Biochemist: The target is a YfbU family protein from an unclassified Desulfotomaculum, possibly just one domain of it.

Its sequence is: MGLSSLERVMLINQYKILEKLYPDEASHYQRLIKVLERGYELHYDRIYEDLWEEMSAAECKEVLEIIDLYRVLAATLDKYGDNPIVKKEDVRFPGFDSGSEAKQLFFTQYFLHDLVRFKALHSPDGQYDSREPMLPVYRKMLQVWYRFPNRFSLTLEQVLLVLKVDDGPANDPYGGNIIPCT

The starting binder, a 64-residue minibinder, is: MKDLRSMTLEELEEYYQEYRDAYDEYFNSGAYENGSLEEAREMERDFYQLLFLFLLIVSDKEDQ

In silico complex, binder last:
């Protein structure tokens, strides 16, 4: 990876400022300054050490669609109230797996909490950690949902169809989730 | 295009659904292949931004 002389100077100056502002991390910034001042190109990628790969617009779109689905599911249950068919816990947004779906988890926290959106979907602890992979399930739910001409005004039967997408053979006590949520 | 913020929730959801259906048909049918790659990328970006804007406005109306 190459850096222009201007980029090196700018980064050096910024790290000198950060070194003063965060003395507990000073040795970290001093090492980066040395790499940039002396041009140790092999180690330039240490500038990006904590930088995650970008989350694509398509990946962000998918999370937003999943949030929109759960908004509609929750609104439908509010409309029908207590009923013997769909439990309120079955339409609670489970979030994403922190181990394998970290980008989706953090984007959810960003959208719901940093942007302060959809308070009705907020988890009390703000974590949204499903502790199991959810994307395969959500993708099937979206496929079912998008087939409905009345996507924003669902019936309870339609909600049940969306929730049961992973109901393979006839033994699914978890209401459409093949991968157990707690 | 009309000011989306002036729409009722039902009007907004109907508008978004129609836009989404047209977008999906355009790309699923392969019609986008008759245009430039740059044109297709612009349509994808416009849709993703519309989805985001749609949700911001829906959230404003529902969180009242």
């Amino acid at each position: 990876m190459g850096l222009s002389s201007l980029e090196r100077v700018m980064l050096i100056n910024q790290y000198k400022i950060l070194e003063k502002l965060y003395p507990d991390e000073a040795s970290h910034y001093q090492r980066l300054i040395k790499v940039l001042e002396r041009g140790y190109e092999l180690h330039y990628d240490r500038i990006y050490e904590d930088l995650w790969e970008e989350m694509s617009a398509a990946e962000c779109k998918e999370v937003l669609e999943i949030i929109d689905l759960y908004r509609v599911l929750a609104a439908t249950l509010d409309k029908y109230g207590d009923n013997p068919i769909v439990k309120k816990e079955d339409v609670r947004f489970p979030g994403f797996d922190s181990g394998s779906e970290a980008k989706q988890l953090f984007f959810t926290q960003y959208f719901l909490h940093d942007l302060v959106r959809f308070k009705a979907l907020h988890s009390p602890d703000g974590q949204y950690d499903s502790r199991e992979p959810m994307l395969p399930v959500y993708r099937k739910m979206l496929q079912v949902w998008y087939r409905f001409p009345n996507r924003f005004s669902l019936t309870l039967e339609q909600v049940l169809l969306v929730l049961k997408v992973d109901d393979g053979p006839a033994n699914d006590p978890y209401g459409g989730n093949i991968i157990p949520c707690t | 295009m009309k000011d989306l913020r002036s729409m009722t929730l039902e009007e907004l959801e109907e508008y978004y659904q129609e836009y989404r259906d047209a977008y999906d048909e355009y790309f699923n049918s392969g019609a986008y292949e008759n245009g430039s790659l740059e044109e297709a990328r612009e349509m994808e970006r416009d849709f993703y931004q519309l989805l985001f804007l749609f949700l911001l406005i829906v959230s404003d109306k529902e969180d009242q």

Where does it sit?

Structural biologist: Its first and second helices cover a target helix bearing Lys61, Leu64, Glu65, Asp68 and Arg71. Beside that lie a target loop around Arg117, Phe118 and Lys119, and a stretch from Tyr146 to Phe152. Every structure and binding change here is computed, with nothing measured at the bench.

Biochemist: Take Gln17→Trp, in the binder's first helix. The glutamine hydrogen-bonds to the target's Pro149 backbone and rests against Arg151. True or false: this outperforms the starting design.

Structural biologist: False, it is predicted to underperform. Tryptophan still touches Arg151 but gives up the hydrogen bond, and its bulk apparently cannot compensate. The start remains our working design, the one each mutation builds on and is compared with.

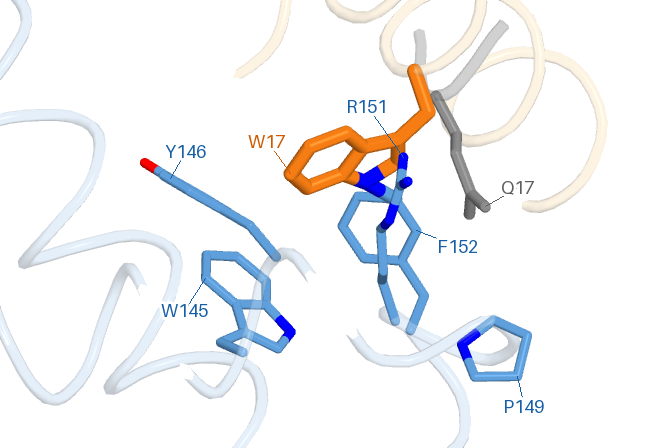
Gln17→Trp near the target's Pro149 and Arg151, with the old side chain gray, the new one orange and target residues blue. These views use one predicted model apiece and draw its polar contacts as dashes; the text follows the consensus of the predictions, so the two can differ.

Biochemist: What do you predict for Glu13→Leu with Asp63→Glu? Glu13 pairs with the target's Arg71 and touches Phe152; Asp63, in the second helix, hydrogen-bonds to the backbone of Phe118 and Lys119.

Structural biologist: Probably weaker engagement. Leucine keeps Phe152 but cannot form the salt bridge, and the longer glutamate only grazes the loop. Either loss could be responsible.

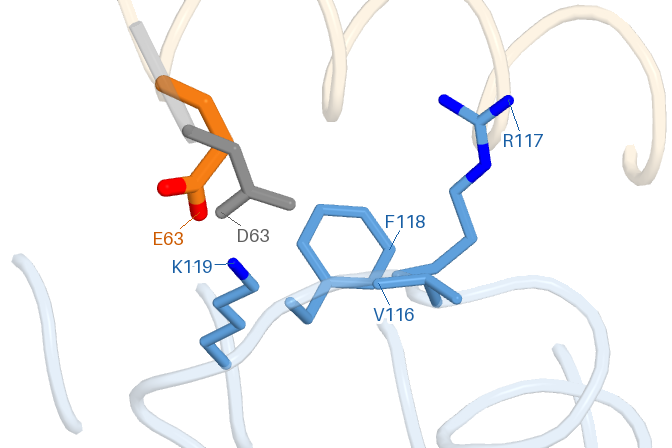
Asp63→Glu beside the target's Phe118 and Lys119.

Biochemist: In the second helix, Glu44 has no lasting target contact, while Leu51 lies against the target's Lys61 and Leu64. Is Glu44→Gln with Leu51→Phe a gain, a loss or neutral?

Structural biologist: A predicted gain, and both mutations enter the working design. Gln44 stays clear of the target, while Phe51 also reaches Glu65. The ring may cover that helix more fully, though the pairing leaves the credit uncertain.

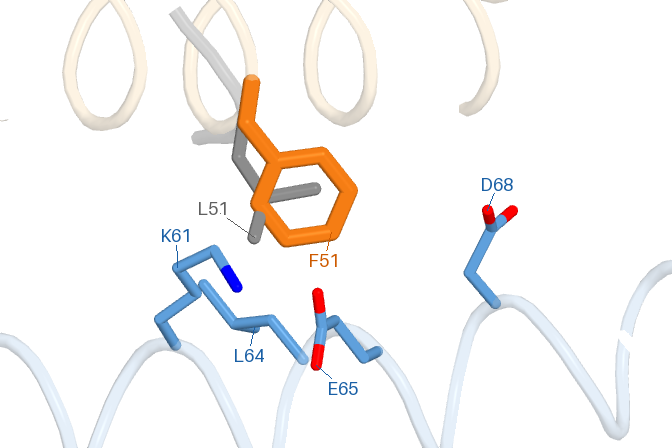
Leu51→Phe beside the target's Lys61, Leu64 and Glu65.

Biochemist: Leu56 leans on the target's Arg117 and hydrogen-bonds to it through the backbone. True or false: Leu56→Ile beats the working design.

Structural biologist: False, they are predicted to roughly tie, so leucine stays. Isoleucine keeps both interactions, as might be expected of a similar side chain and an unchanged backbone.

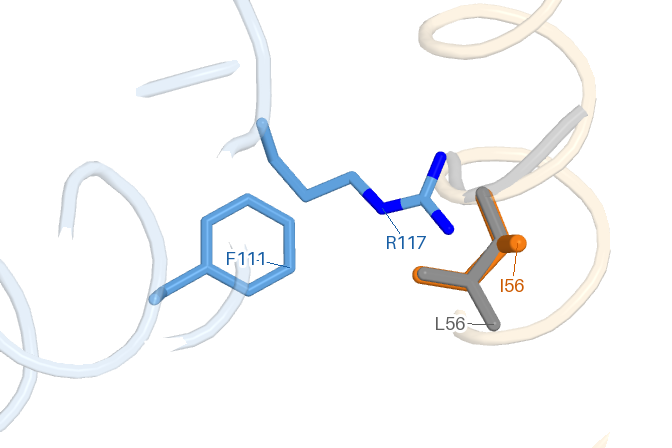
Leu56→Ile near the target's Phe111 and Arg117.

Biochemist: Arg20, in the first helix, bridges to the target's Glu65, lies against and hydrogen-bonds to Tyr146, and sits near the like-charged Lys61. What follows from Arg20→Lys?

Structural biologist: Probably little change in engagement, so arginine stays. Lysine still lies against Tyr146, now near the target's Arg151, but loses the salt bridge and hydrogen bond. Those bonds seem individually less important than they look.

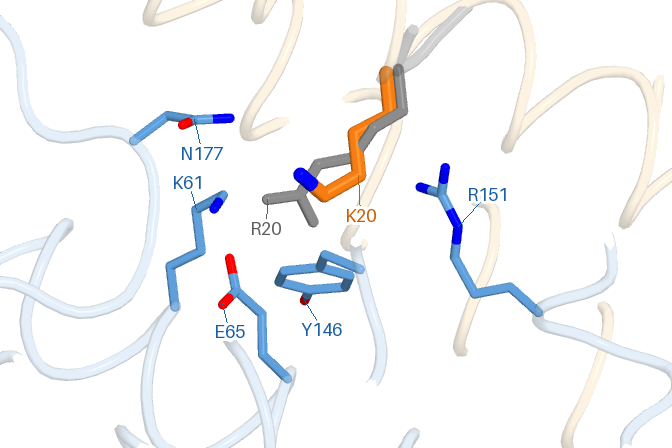
Arg20→Lys among the target's Glu65, Tyr146 and Arg151.

Biochemist: How would you label Gln17→Glu with Glu62→Arg? Gln17 bonds to the target's Pro149 and here touches Arg151 and Phe152; Glu62, late in the second helix, forms a salt bridge with Arg71.

Structural biologist: A large predicted loss. Glu17 gains a salt bridge to Arg151 but cannot donate a hydrogen bond to Pro149. Arg62 puts positive charge beside Arg71. Both could hurt, and this design cannot separate them.

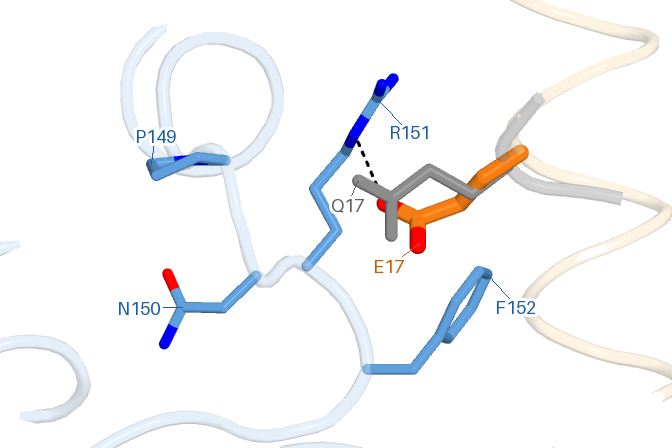
Gln17→Glu near the target's Pro149, Arg151 and Phe152.

Biochemist: Now Arg20→Leu, replacing the arginine that reaches the target's Glu65 and Tyr146. True or false: it binds better.

Structural biologist: False, it is predicted to do far worse. Leucine touches only Arg151, and the binder's neighboring Gln17 loses its hold on the target. Since lysine is tolerated, the position seems to need a long, positive side chain that reaches Tyr146.

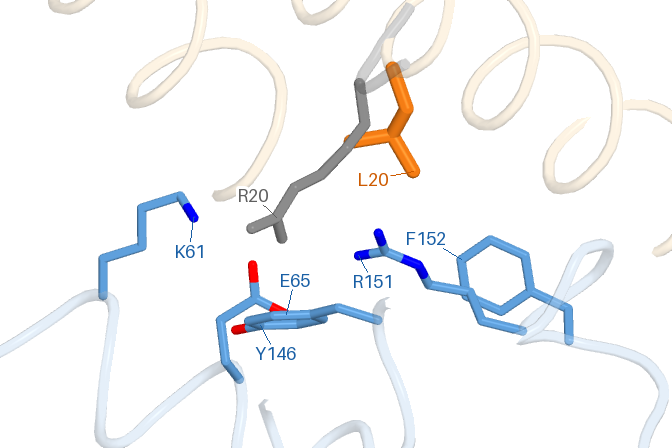
Arg20→Leu near the target's Glu65, Tyr146 and Arg151.

Biochemist: Phe51 covers the target's Lys61, Leu64 and Glu65. What do you expect from Phe51→Met?

Structural biologist: Probably weaker engagement. Methionine touches the same residues, so the contacts alone don't explain it. A flat, rigid ring may fit better than a flexible chain.

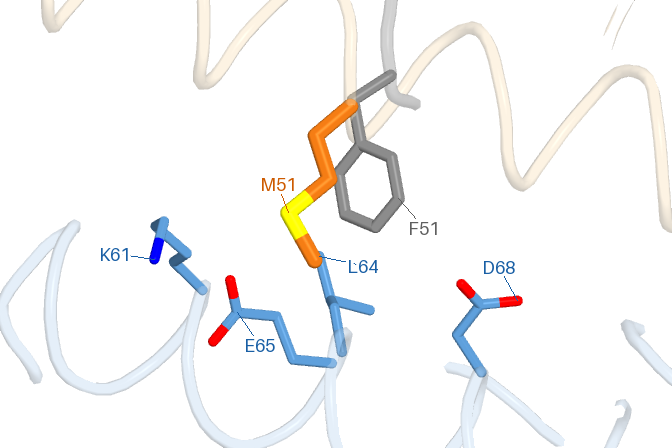
Phe51→Met against the target's Lys61, Leu64 and Glu65.

Biochemist: Leu55, in the second helix, nestles against the target's Leu64, Asp68 and Phe118. Leu55→Arg: gain, loss or neutral?

Structural biologist: A loss, by prediction. Arginine keeps Leu64 and Phe118 and even forms a salt bridge with Asp68, but the binder's Phe47 and Tyr48 each give up some packing. Placing a charge among greasy neighbors probably costs more than the bridge returns.

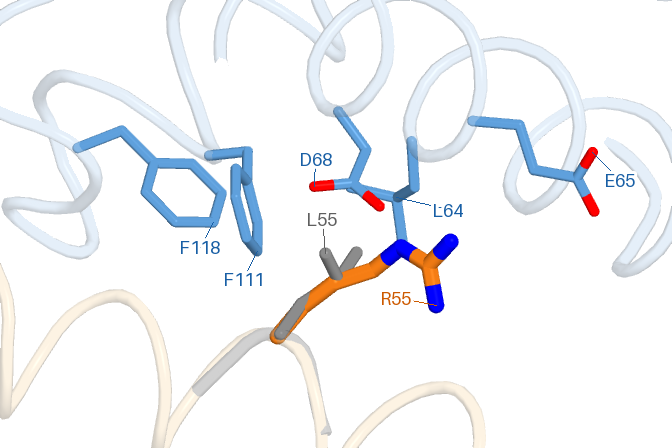
Leu55→Arg among the target's Leu64, Asp68 and Phe118.

Biochemist: Phe52 rests on the target's Leu64 and Phe111. True or false: Phe52→Leu comes out ahead.

Structural biologist: False, the prediction is about even, and phenylalanine stays. Leucine hardly reaches either residue, but the binder's Leu56 now meets Phe111, perhaps making up the difference.

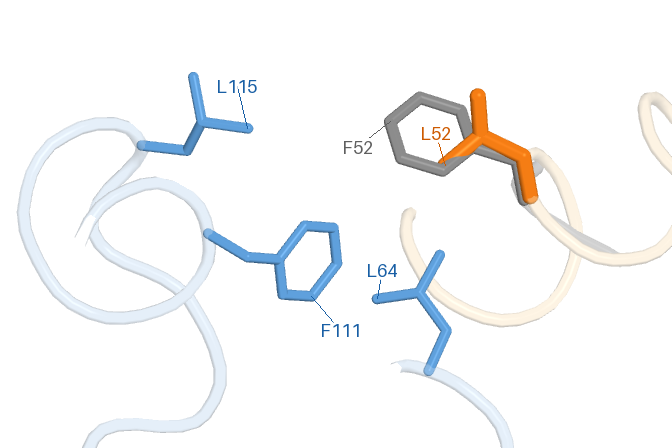
Phe52→Leu near the target's Leu64 and Phe111.

Biochemist: Predict the effect of Asp63→Val. The aspartate sits against the target's Phe118 and Lys119, hydrogen-bonding to their backbone.

Structural biologist: Probably weaker engagement. Valine makes no lasting contact, and the binder's Ser59 loses a hydrogen bond to Arg117. A hydrocarbon side chain cannot accept hydrogen bonds, which likely loosens the grip on this loop.

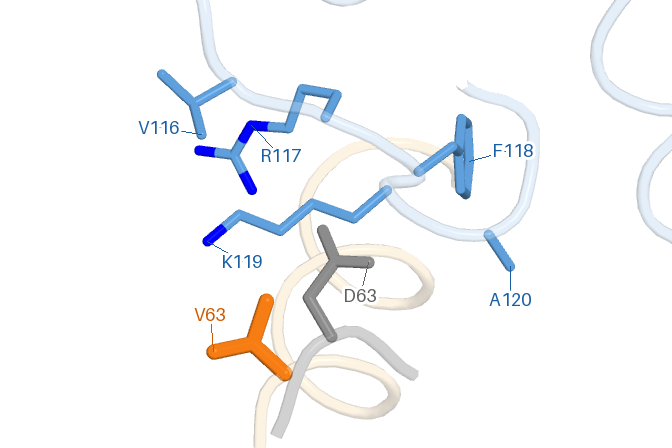
Asp63→Val beside the target's Arg117, Phe118 and Lys119.

Biochemist: In the second helix, Phe47 touches the target's Lys61, and Phe54 touches Phe152. Which label fits Phe47→Ala with Phe54→Leu?

Structural biologist: A large predicted loss. Neither smaller residue stays in touch with the target, and the binder's Gln17 also slips off Phe152. Lost aromatic packing is the likely cause, though I can't say which ring matters more.

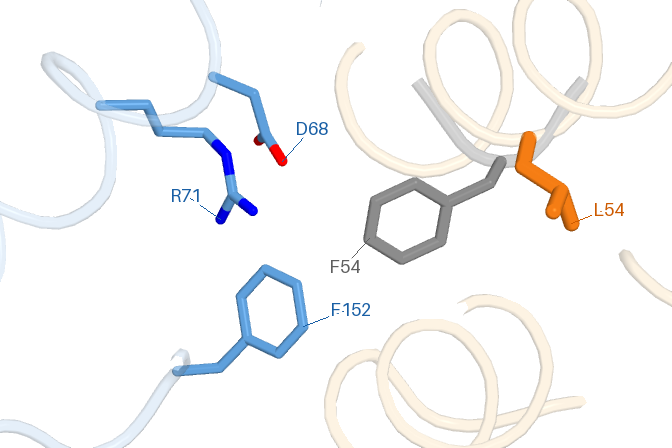
Phe54→Leu near the target's Asp68, Arg71 and Phe152.

Biochemist: True or false: Asp63→Ser, at the residue bonded to the target's Phe118 and Lys119 backbone, outperforms the working design.

Structural biologist: False, it is predicted to underperform. Serine is polar but makes no stable contact. Considering valine and glutamate too, the loop seems to suit a carboxylate at aspartate's particular reach.

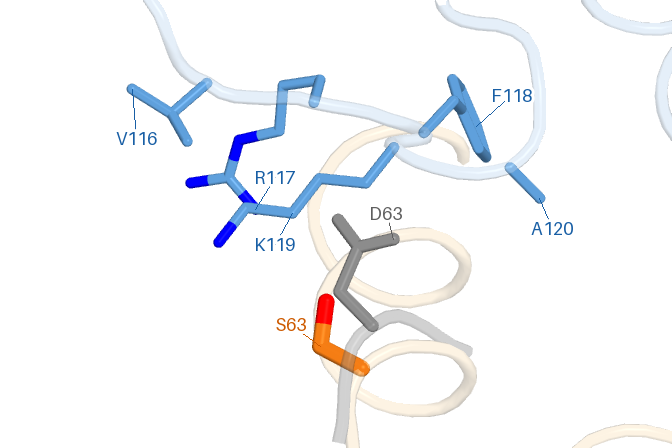
Asp63→Ser beside the target's Phe118 and Lys119.

Biochemist: What would Gln17→Val do, given the glutamine's bond to the target's Pro149 and its contact with Arg151 and Phe152?

Structural biologist: Probably weaken engagement. Valine keeps only Phe152, and the binder's Arg20 loses its bridge to Glu65. Tryptophan, glutamate and valine all forfeit the Pro149 hydrogen bond, suggesting that glutamine's amide matters.

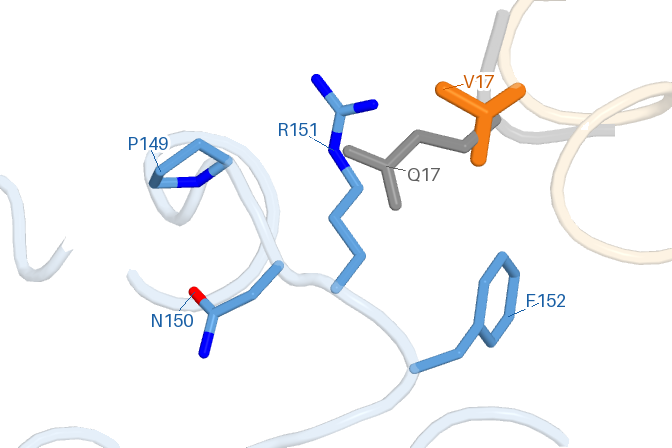
Gln17→Val near the target's Pro149, Arg151 and Phe152.

Biochemist: Ser59, in the second helix, tucks against the target's Arg117 and Phe118, hydrogen-bonding to the former and to the latter's backbone. Gain, loss or neutral for Ser59→Phe?

Structural biologist: A large loss is predicted. The ring reaches the target's Ile67, Arg71, Phe111, Val116, Phe118 and Leu121, but serine's hydrogen bonds vanish, as does the one from the binder's Leu56 to Arg117. The bulk probably disturbs the fit against the loop, despite touching more of the target.

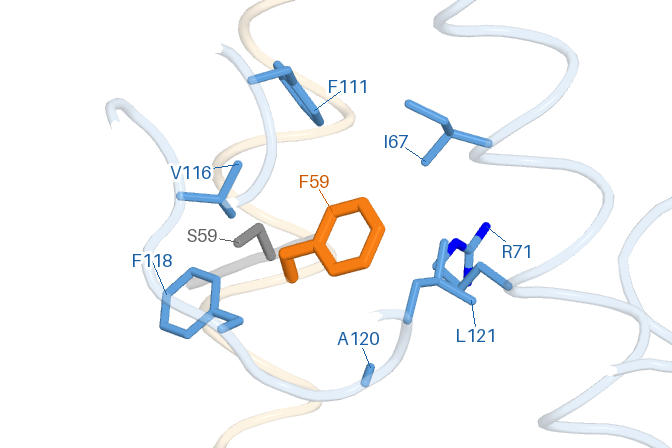
Ser59→Phe among the target's Ile67, Phe111, Phe118 and Leu121.

Biochemist: Phe54 leans on the target's Phe152. True or false: Phe54→Tyr outperforms the working design.

Structural biologist: True, according to the prediction, and it is carried forward. Tyrosine keeps Phe152, lies against Asp68, and hydrogen-bonds to Asp68 and Arg71. Its hydroxyl appears to satisfy those charged neighbors without sacrificing the ring's packing.

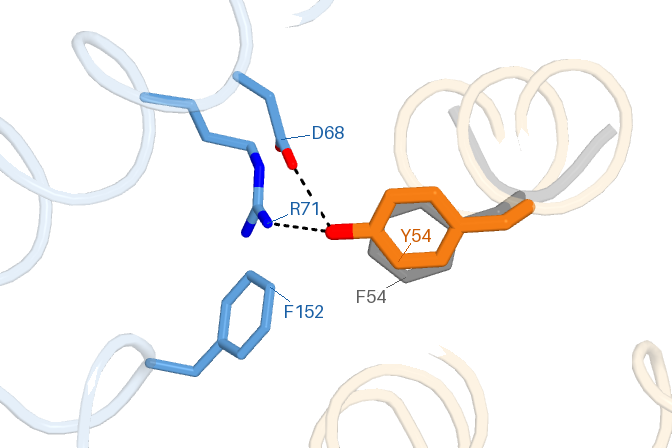
Phe54→Tyr among the target's Asp68, Arg71 and Phe152.

Biochemist: What do you predict for Arg20→Leu with Tyr48→Gly? Arg20 engages the target's Glu65 and Tyr146; Tyr48, in the second helix, covers Ala57, Ala58 and Lys61.

Structural biologist: Probably much weaker engagement. Leucine again touches just Arg151, glycine loses hold of the target, and the binder's Gln17 and Asp21 lose interactions too. Arg20→Leu alone already causes a large predicted drop, so glycine's share is unclear.

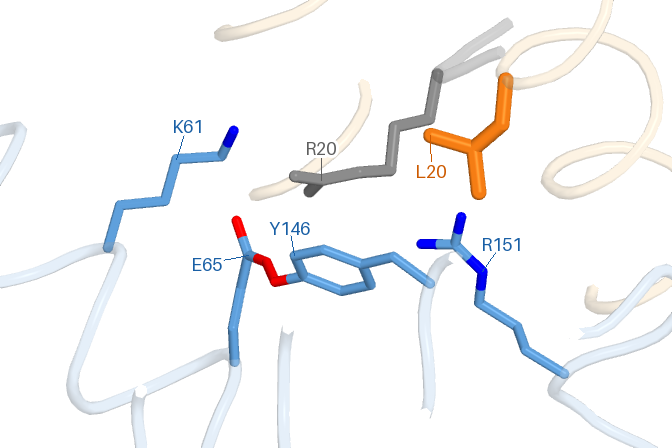
Arg20→Leu near the target's Lys61, Glu65, Tyr146 and Arg151.

Biochemist: Glu62 lies along the target's Arg71 and forms a salt bridge with it. How do you label Glu62→Met?

Structural biologist: A predicted gain, and it joins the working design. Methionine gives up the bridge but still lies along Arg71 and also reaches Phe118. That nonpolar packing may be worth more than a charge pair competing with water.

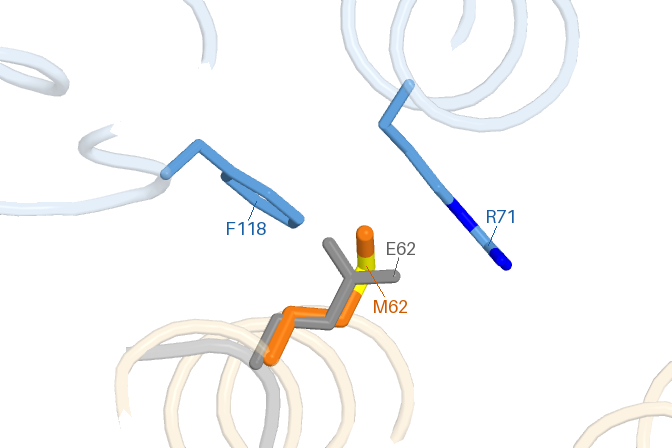
Glu62→Met against the target's Arg71 and Phe118.

Biochemist: Which design is best overall?

Structural biologist: That one, carrying Glu44→Gln, Leu51→Phe, Phe54→Tyr and Glu62→Met. It is predicted to bind far better than the start, with a confidently modelled interface.

Its sequence is: MKDLRSMTLEELEEYYQEYRDAYDEYFNSGAYENGSLEEAREMQRDFYQLFFLYLLIVSDKMDQ

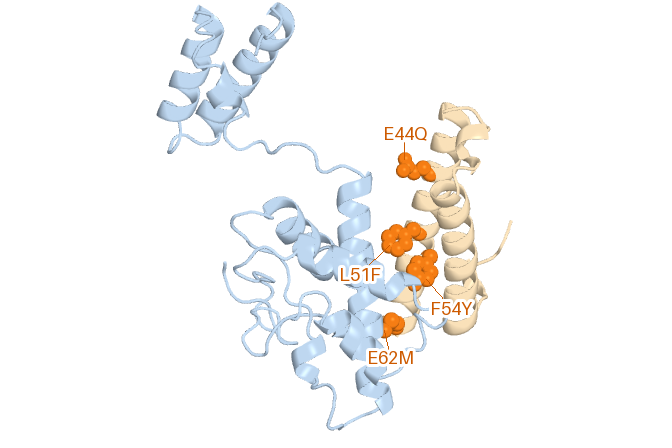
The whole final complex, with the target pale blue, the binder pale orange and side chains that differ from the start as orange spheres.

Biochemist: So what does this target want from a binder?

Structural biologist: Along the binder's second helix, the predictions favor close packing: Phe51 over the target's Lys61 and Leu64, nonpolar Leu55 between Leu64 and Phe118, and Met62 against Arg71 and Phe118. Tyr54 adds hydrogen bonds to Asp68 and Arg71 while its ring meets Phe152.

Around that core they favor specific polar residues on the binder: Gln17 for the target's Pro149 backbone, arginine or lysine at 20 for Tyr146, and small Ser59 and Asp63 for the Phe118 loop. Binder position 52 tolerates leucine, and 56 isoleucine.

They argue against bulk at 59, arginine at 55, leucine at 20, and replacing Gln17 or Asp63. With less certainty, since these come only in paired mutations, they also discourage removing the rings at 47, 48 and 54, losing Glu13, or putting positive charge at 62 beside the target's Arg71.